Client: One feature of this target catches the eye: a methionine on a surface loop, with a proline before it and a leucine after it. What does it offer a binder?

Consultant: A greasy, flexible side chain that other greasy side chains can cover, with polar and charged groups close by. The target is a putative membrane steroid-binding protein from Perkinsus, and the sequence may be one domain of it.

Client: These are the two chains at the outset.

Target: MYMGLKGKVYDVTKSPMLGVPGEHYAKIWAGKDCTVSMCLLSLKAEDANRTDWDAIQKEKPQYRKTLLSWVKHFHDKYPVVGYVEEYITDGRDLEAEDKQDWIEIEEIEKAKAAEKAAILEKNRKEAAAKKTAAK

Starting binder: SEEEYRRTRALAREILDFLEHSVEIVSEDDLDRLFRVADPFLELLAEAMERINRRRSRRIRRFRRRLRRRGVTKRDLRRFVREVRRALDR

Predicted starting complex, target first:
């Protein structure tokens, strides 16, 4: 069971949600390019296999950030087994694109970690203040 | 069967992983987008949980109704995801 995401093909065979033919989200995404779907966070069948990869990312900075977050998620969970032919024949420098993508992914993950740490510190201070006030 | 039960638990865990990842992408102030993103995953999660723990499935459906009314924050969703994940690990 394969899915395309940002020019790469991922083997999702072991996924209970994506790798079971005709069930769950495999109905929508199995054998499909899901780049646009992940930009939009869309489960609509009409958004699968769309090829306006670059245009959709330019519409909103949030769409590119969303897509790159999913690239990280798939990279961590599923093996890359190939490339989307239509994507690589579009005159792309795939190696340069990938390098830039992973720089941005690392920035996104760093920002997420910093935000999470700030929320946890705020919650810890609030809890400590409540305990002191209760005394 | 035991095999079917294990597959269903694995499905529920993966739905939670995708739900958690999707929720973290959404801005804390954007309750409409939070609903659009989380609602389909919560539906699928409730369906999977019905075969494992019917009481938990009902709780997921009630939480989903709160989300539909925009009565659920991102913090509430994080807590709920942790709660369901803990229940699956028991």
């Amino acid at each position: 069971m394969y899915m395309g995401l940002k020019g790469k093909v991922y083997d999702v065979t072991k996924s209970p949600m994506l790798g079971v033919p005709g069930e769950h989200y495999a109905k929508i995404w199995a054998g499909k390019d899901c780049t646009v779907s992940m930009c939009l966070l869309s489960l609509k069948a009409e958004d699968a296999n769309r090829t306006d990869w670059d245009a959709i990312q330019k519409e909103k900075p949030q769409y590119r950030k969303t897509l790159l977050s999913w690239v990280k998620h798939f990279h961590d969970k599923y093996p890359v087994v190939g490339y989307v032919e239509e994507y690589i024949t579009d005159g792309r420098d795939l190696e340069a694109e990938d390098k830039q993508d992973w720089i941005e992914i690392e920035e996104i993950e760093k920002a997420k970690a910093a935000e999470k740490a700030a929320i946890l510190e705020k919650n810890r201070k609030e809890a400590a203040a409540k305990k002191t006030a209760a005394k | 069967s035991e095999e079917e039960y294990r597959r269903t638990r694995a499905l529920a865990r993966e739905i939670l992983d995708f739900l958690e990842h999707s929720v973290e992408i959404v801005s804390e102030d954007d309750l409409d987008r939070l609903f659009r993103v989380a609602d389909p995953f919560l539906e699928l999660l409730a369906e999977a949980m019905e075969r494992i723990n019917r009481r938990r499935s009902r709780r997921i459906r009630r939480f989903r109704r709160r989300l539909r009314r925009r009565g659920v924050t991102k913090r509430d969703l994080r807590r709920f995801v942790r709660e369901v994940r803990r229940a699956l690990d028991r």

Consultant: The methionine is target Met17. In the starting design, binder residues Leu11, Glu14, Phe18 and Leu44 all pack against it. Helix 1 of the binder also reaches target Trp70 and Lys77, while helix 2 covers target Tyr25. Keep in mind that the structures and every shift in binding discussed here come from computation, not from experiment.

Client: The first round makes three changes together: Leu11Asn, Pro40Leu and Phe41Val. What is at stake?

Consultant: Leu11, on helix 1, packs on target Pro16, Met17 and His24. On helix 2, Pro40 packs on target Leu43 and Phe41 on target Tyr25. The trio is predicted to strongly destabilize the complex, so the starting design remains the running best. The model gives no trustworthy placement for the new side chains. Polar asparagine probably suits the greasy spot at 11 poorly, but the round cannot separate the three.

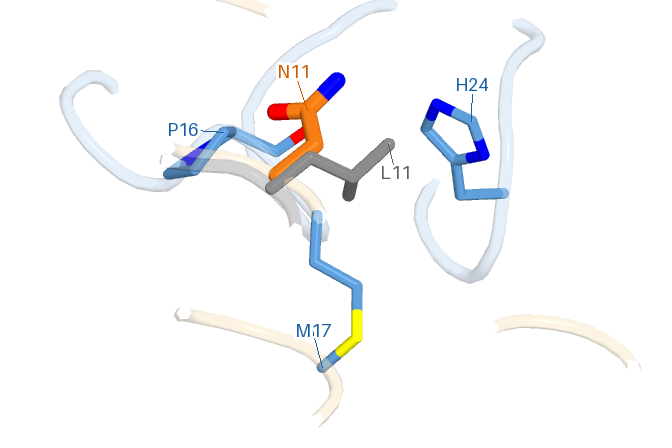
Leu11Asn laid onto the earlier design's pose, near target Pro16, Met17 and His24 (old side chain gray, new one orange, target residues blue). In every panel, a dashed line is a polar contact in that particular model; some don't hold up in repeat predictions, and the text doesn't count them.

Client: Next come Ser22Ile, Pro40Ile and Leu44Val, again on the starting design.

Consultant: Ser22 only grazes target Leu41 and Trp70. Pro40 packs on target Leu43, and Leu44 on target Met17 and Tyr25. Predicted binding is reduced, and none of the three is kept. Ile22 now packs on target Trp70 and Ile40 still covers Leu43, but Val44 has lost Met17 and makes only light contact with His24 and Tyr25. Elsewhere, binder Glu24 gains a salt bridge with target Lys112, and Arg33 a hydrogen bond to the backbone of target Leu40. The smaller valine may cover too little, though the changes came together.

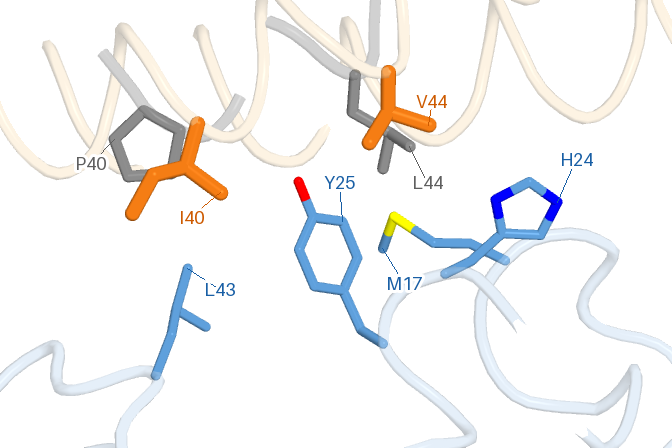
Pro40Ile and Leu44Val, with target Met17, His24, Tyr25 and Leu43.

Client: Phe18Met, alone?

Consultant: Phe18 sits mid-interface on helix 1, packed on target Met17, Leu18, Trp70, His73 and Phe74. Against the running best, predicted affinity decreases sharply, and Phe18 stays. Met18 has no reliable modelled position, so no contacts can explain the drop. Methionine is greasy too but lacks the aromatic ring, which may matter in this version of the design.

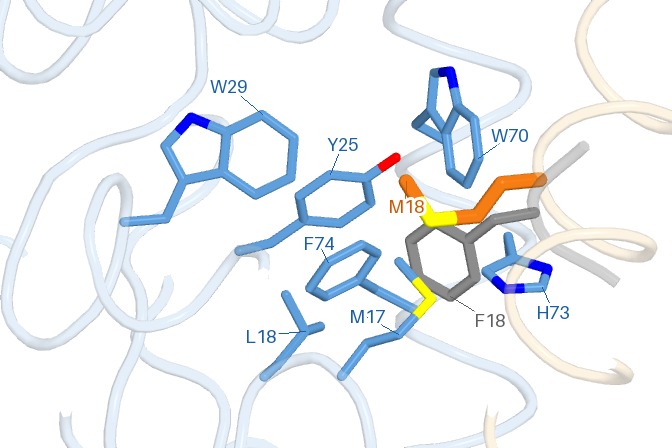
Phe18Met, with target Met17, Trp70, His73 and Phe74 among the residues drawn.

Client: Then Leu11Ile, a swap between two greasy side chains of equal size.

Consultant: Leu11 touches target Pro16, Met17 and His24. The swap is predicted to destabilize the complex, so leucine stays. Ile11 keeps Pro16 and His24 but loses Met17. Nearby, Glu14 loses its hydrogen bond to the backbone of Met17, Phe18 its packing on His73, and Leu44 its packing on Met17. Since size and greasiness are matched, the side chain's shape is the likely issue.

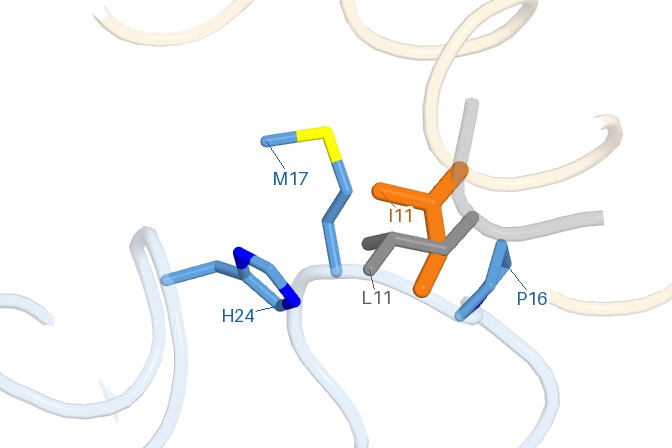
Leu11Ile, with target Pro16, Met17 and His24.

Client: What about Phe41Ile?

Consultant: Phe41 packs its ring on target Tyr25. With isoleucine, predicted binding is improved, and Phe41Ile is carried forward into the new running best. Ile41 itself only brushes target Tyr25 and Leu43. Around it, Phe18 gains target Trp29 while giving up His73 and Phe74, and Ile25 gives up Leu41. Arg33 gains packing on Leu41 and a hydrogen bond to the backbone of Cys39. Perhaps the less bulky side chain lets its neighbours settle better.

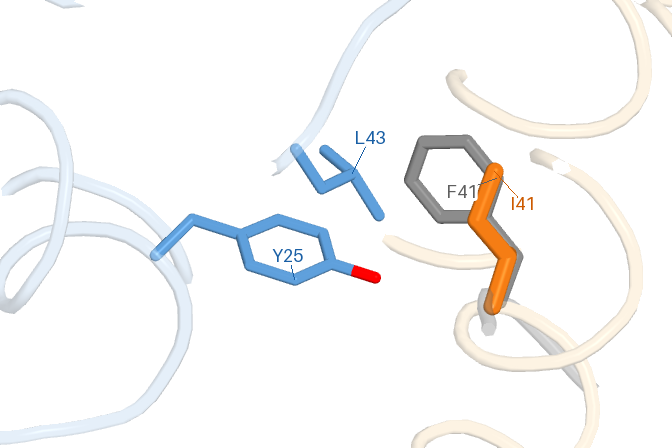
Phe41Ile, with target Tyr25 and Leu43.

Client: On that design, Asp17Asn keeps the size but removes the charge.

Consultant: Asp17, on helix 1, lies near target His73 and Lys77, touching both lightly; in the starting design it formed a salt bridge with Lys77. Predicted affinity falls steeply, and Asp17 is retained. Asn17 holds no steady contact, and Glu14 loses its hydrogen bonds to target Ser15 and to the backbone of Met17. The simplest reading is that a negative charge is wanted opposite Lys77.

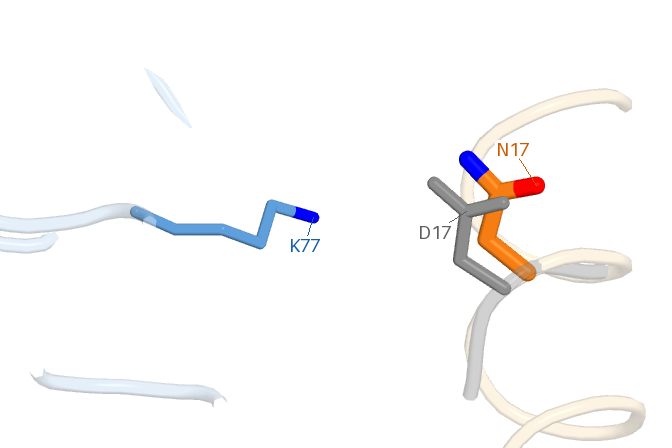
Asp17Asn, with target Lys77.

Client: Now three at once: Glu14Asp, Val37Ala and Ile41Tyr.

Consultant: Glu14 hydrogen-bonds target Ser15, Tyr78 and the backbone of Met17, packs on Ser15, Pro16 and Met17, and pairs with Lys77. Val37 packs on target Leu41 and Leu43, which Ile41 touches lightly along with Tyr25. The combination is predicted to destabilize the complex severely; the running best stands. Asp14 keeps Lys77, Pro16, Met17 and the Ser15 hydrogen bond, but loses Tyr78 and the Met17 backbone. Ala37 hardly reaches its leucines, while Tyr41 packs on Met17 and Tyr25. Phe18 also loses Trp29. Alanine's small size may cost cover, but no single change can be blamed.

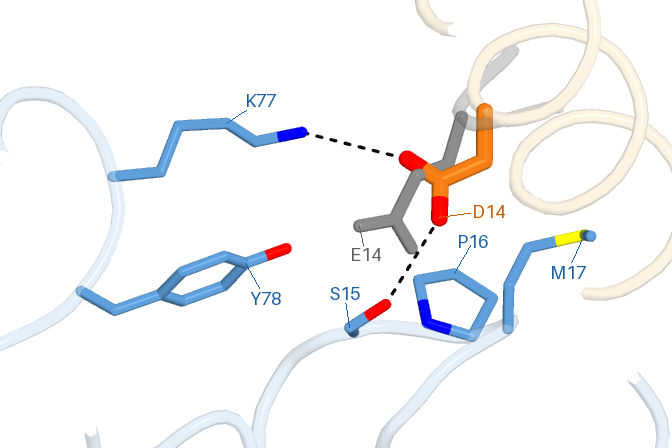
Glu14Asp, with target Ser15, Pro16, Met17, Lys77 and Tyr78.

Client: Asp30Gln, in the loop between helices 1 and 2?

Consultant: Asp30 makes slight contact with target Gln62. Predicted binding is greatly reduced, so Asp30 stays. Yet Gln30 both packs on Gln62 and hydrogen-bonds to it. Losses appear further off: Glu14 loses the Met17 backbone, and Arg33 loses that of Cys39. These contacts do not account for so large a drop.

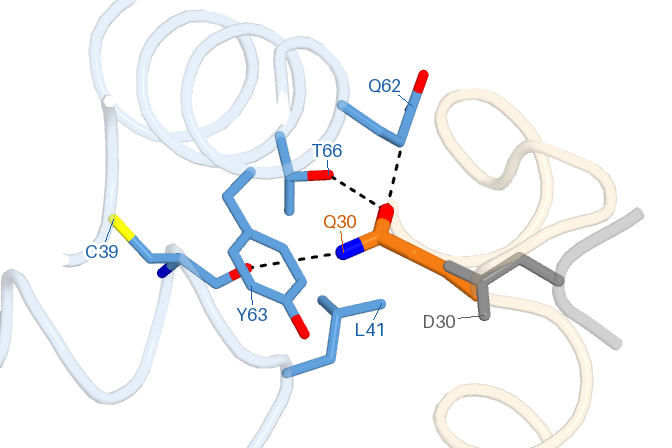
Asp30Gln, with target Gln62, Tyr63 and Thr66 among the residues drawn.

Client: Another trio: Glu14Asn, Ile15Ser and Phe18Ile.

Consultant: Glu14 has the Ser15, Tyr78, Met17 and Lys77 contacts already described. Ile15 packs on target Met17, and Phe18 now covers Met17, Tyr25, Trp29, Met38, Leu43 and Trp70. Against the running best, predicted affinity decreases, and the trio is dropped. Asn14 keeps a hydrogen bond to Ser15 and packs on Tyr25, to which Ser15 of the binder also hydrogen-bonds. Ile18 keeps only Tyr25 and Trp70. Lost charge opposite Lys77 and lost greasy cover over Met17 are both plausible causes, not separable here.

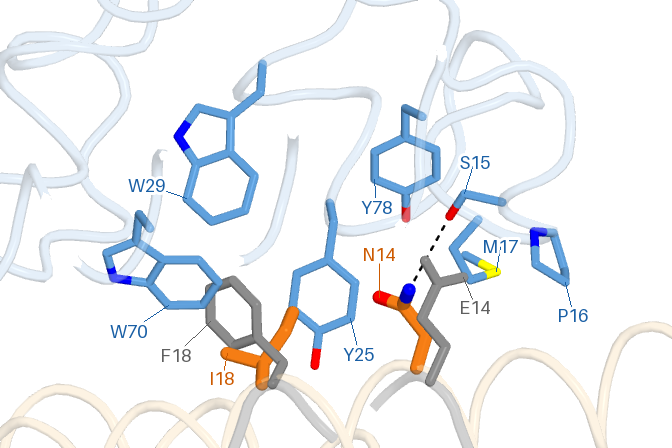
Glu14Asn and Phe18Ile, with target Ser15, Met17, Tyr25, Trp29 and Trp70 among the residues drawn.

Client: And Phe18Leu by itself?

Consultant: The same broad patch is involved, from target Met17 and Tyr25 across to Trp70. The change is predicted to destabilize the complex strongly, and Phe18 remains. The model does not settle on a position for Leu18, so the reason is uncertain; a shorter side chain without a ring may fill the patch less well.

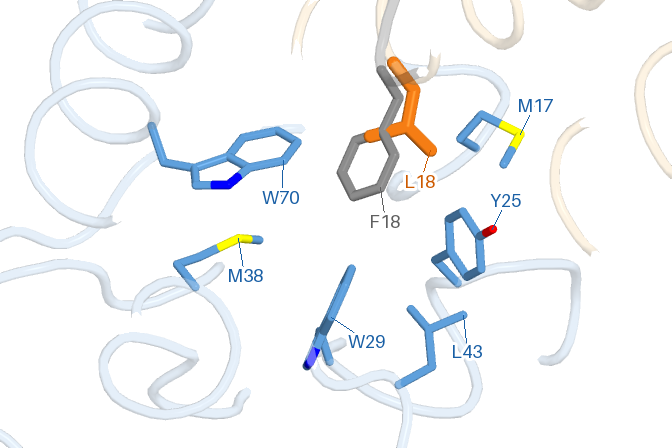
Phe18Leu, with target Met17, Tyr25, Trp29, Met38, Leu43 and Trp70.

Client: Leu11Gln puts a polar side chain at 11.

Consultant: Leu11 still packs on target Pro16, Met17 and His24. Predicted binding is much reduced, and leucine is kept. Gln11 holds on to Pro16 alone, while Glu14 loses its hydrogen bonds to Ser15 and the Met17 backbone. A polar side chain is probably a poor match for this greasy contact.

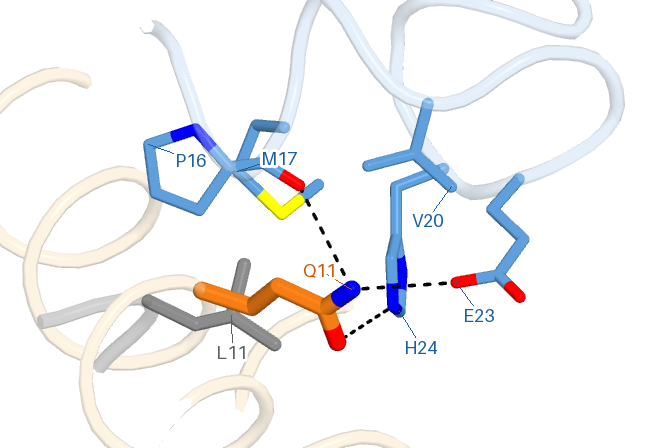
Leu11Gln, with target Pro16, Met17 and His24 among the residues drawn.

Client: Leu44Phe, then, on helix 2.

Consultant: In the running best, Leu44 packs on target His24 and Tyr25. With phenylalanine, predicted affinity decreases, and Leu44 stays. Phe44 keeps Tyr25 but not His24. Ile25 gains Leu41, whereas Glu14 loses the Met17 backbone and Arg33 loses both the Cys39 backbone and Tyr63. The larger ring may be too bulky here.

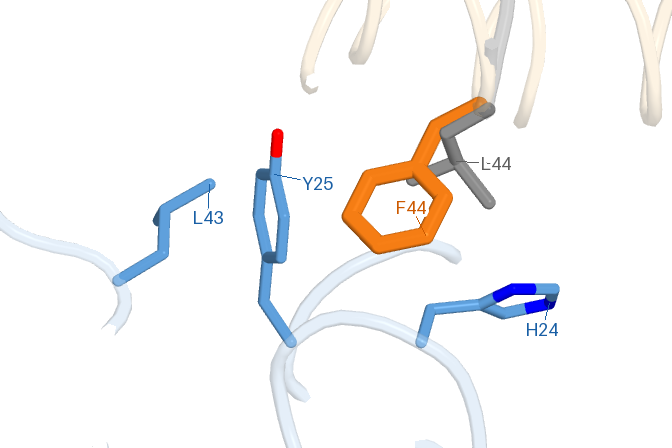
Leu44Phe, with target His24, Tyr25 and Leu43.

Client: Asp17Gly removes that side chain altogether.

Consultant: Asp17's light contacts are with target His73 and Lys77. The complex is predicted to be heavily destabilized, and aspartate is kept. Gly17 has no steady contact, and Glu14 again loses the Met17 backbone. As with asparagine, the missing negative charge near Lys77 is the likely cause.

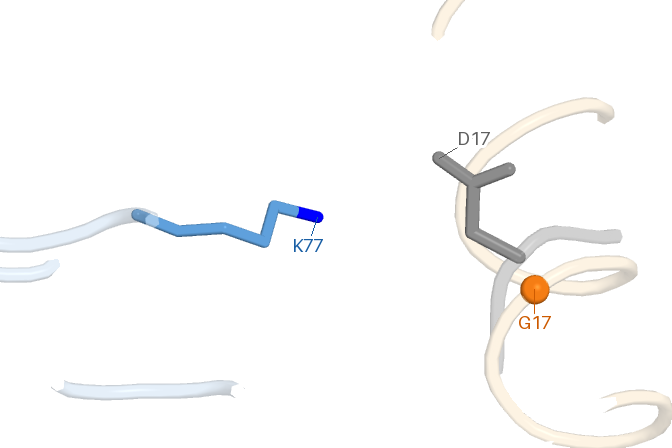
Asp17Gly, with target Lys77.

Client: Leu44Ile?

Consultant: Leu44 covers target His24 and Tyr25. Predicted binding is reduced, so leucine holds its place. Ile44 keeps Tyr25 and loses His24, and Glu14 drops its hydrogen bonds to Tyr78 and the Met17 backbone. Side-chain shape seems to count, since the two residues are equally greasy.

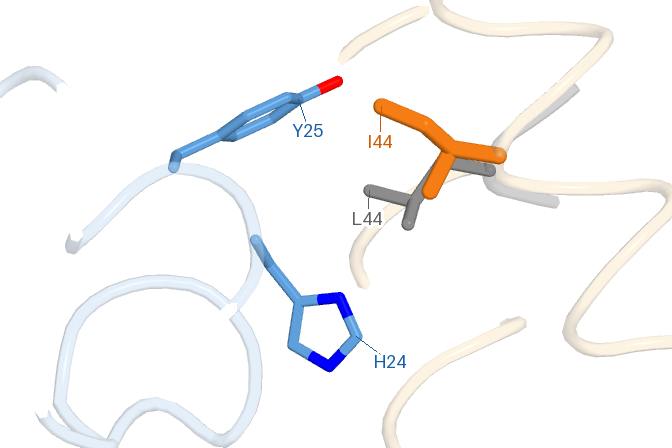
Leu44Ile, with target His24 and Tyr25.

Client: Three more together: Glu14Asp, Phe18Met and Asp29Glu.

Consultant: Glu14 and Phe18 have the contacts given before; Asp29, in the loop, has no steady target contact. Predicted affinity increases, and all three changes enter the new running best. Asp14 keeps the salt bridge with Lys77 and the hydrogen bonds to Ser15 and the Met17 backbone, but loses Tyr78. Met18 keeps Met17, Tyr25, Trp29 and Trp70, and gives up Met38 and Leu43. Glu29 still touches nothing steadily. Charge at 14 and greasiness at 18 are preserved, but the contacts do not show where the gain arises. Phe18Met alone fared badly on the starting design, so its effect may depend on its surroundings.

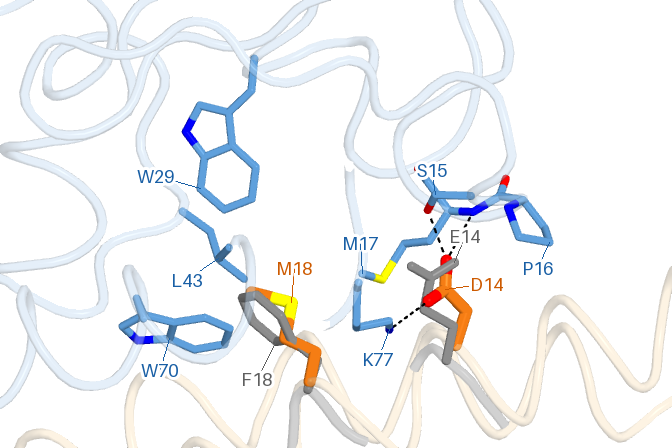
Glu14Asp and Phe18Met, with target Ser15, Met17, Trp29, Trp70 and Lys77 among the residues drawn.

Client: Pro40Gly, alone, on that design?

Consultant: Pro40 packs on target Leu43. The change is predicted to stabilize the complex, and Gly40 is carried forward. The packing on Leu43 goes, and the backbone of Gly40 now hydrogen-bonds to target Tyr25. With no side chain, glycine probably leaves its backbone more accessible.

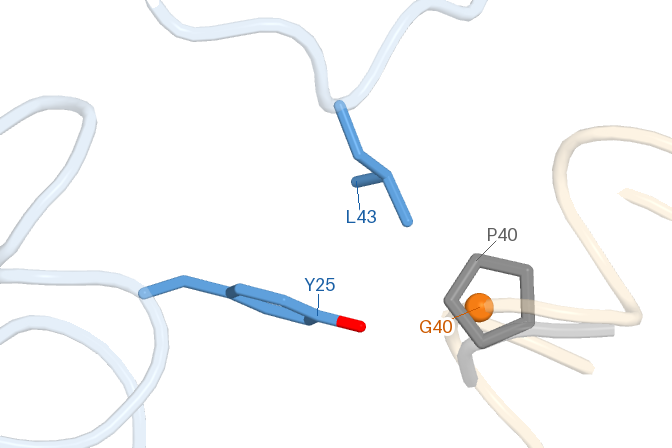
Pro40Gly, with target Tyr25 and Leu43.

Client: His21Phe, Asp30Gln and Val37Ala together?

Consultant: His21 packs on target Ser69, Trp70 and His73, and hydrogen-bonds to the backbone of Ser69. Asp30 grazes Gln62, and Val37 packs on Leu41 and Leu43. Compared with the running best, predicted binding is drastically reduced, and all three are dropped. None of the new side chains is placed reliably. Phenylalanine's side chain cannot hydrogen-bond as histidine's does, which may contribute, but Asp30Gln also did badly alone.

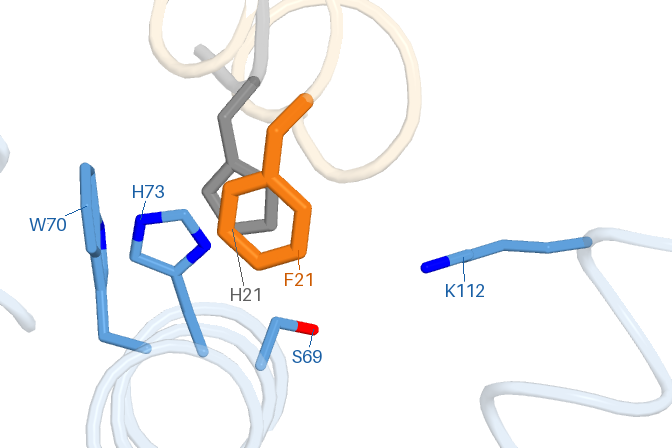
His21Phe, with target Ser69, Trp70, His73 and Lys112.

Client: Ile41Tyr returns, this time alone.

Consultant: Ile41 lightly touches target Tyr25 and Leu43. The change is predicted to destabilize the complex, and isoleucine stays. Tyr41 actually packs on both residues, and Leu44 gains Met17, but Met18 loses Tyr25. More contact at 41 does not pay off, perhaps because the bulkier ring disturbs its neighbour.

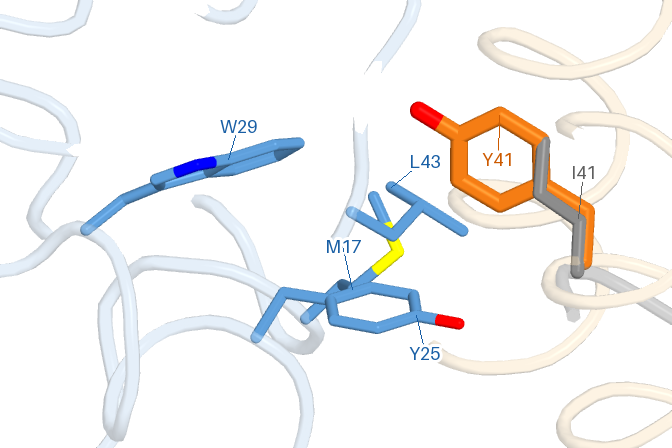
Ile41Tyr, with target Met17, Tyr25, Trp29 and Leu43.

Client: And Val81Ile, far away on helix 4?

Consultant: Val81 has no steady contact with the target. Predicted affinity decreases even so, and valine is kept. Ile81 touches nothing either, so the contacts offer no explanation.

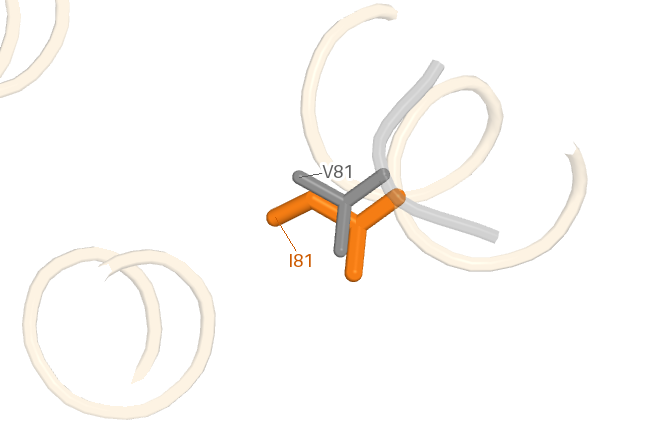
Val81Ile, with no target residue close enough to be drawn.

Client: Which design ends up as the overall best?

Consultant: The one with Glu14Asp, Phe18Met, Asp29Glu, Pro40Gly and Phe41Ile. Its predicted binding is far better than the starting design's, and its interface is modelled with confidence.

Final binder: SEEEYRRTRALARDILDMLEHSVEIVSEEDLDRLFRVADGILELLAEAMERINRRRSRRIRRFRRRLRRRGVTKRDLRRFVREVRRALDR

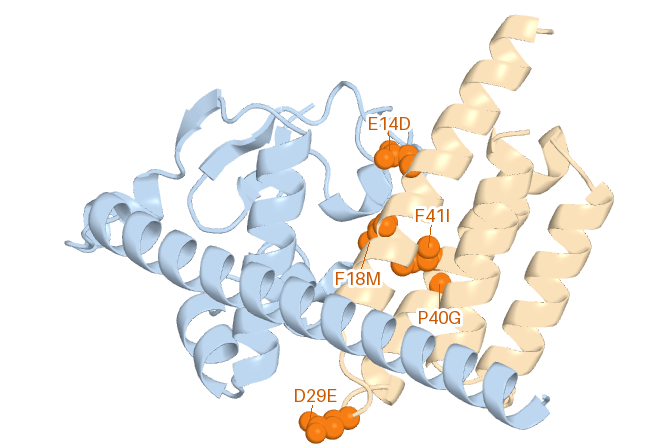
The whole final complex, target pale blue and binder pale orange, with the side chains that differ from the start as orange spheres.

Client: So what does this target want from a binder?

Consultant: The predictions favor a greasy strip flanked by negative charge. At 11, leucine suits target Pro16, Met17 and His24; isoleucine and glutamine both do worse. At 44, leucine beats isoleucine and phenylalanine over His24 and Tyr25. Position 18 needs a large greasy side chain for Met17, Tyr25, Trp29 and Trp70. Methionine serves in the final design, though its benefit was never isolated, and leucine does badly.

Client: And the charges and helix 2?

Consultant: Keep aspartate at 17, near Lys77, since both uncharged replacements are strongly disfavored. An acid at 14 serves Lys77, Ser15 and the Met17 backbone; asparagine there was tried only alongside other changes. On helix 2, glycine at 40 and isoleucine at 41 are favored near Tyr25, and an aromatic at 41 is best avoided. His21, Ile25, Arg33 and Val37 also carry contacts in the final design, but no round tests any of them alone. Asp30 is worth keeping, though the reason is unclear. Finally, extra contact is no guarantee of tighter predicted binding: Gln30 and Tyr41 both gain contacts and still lose ground.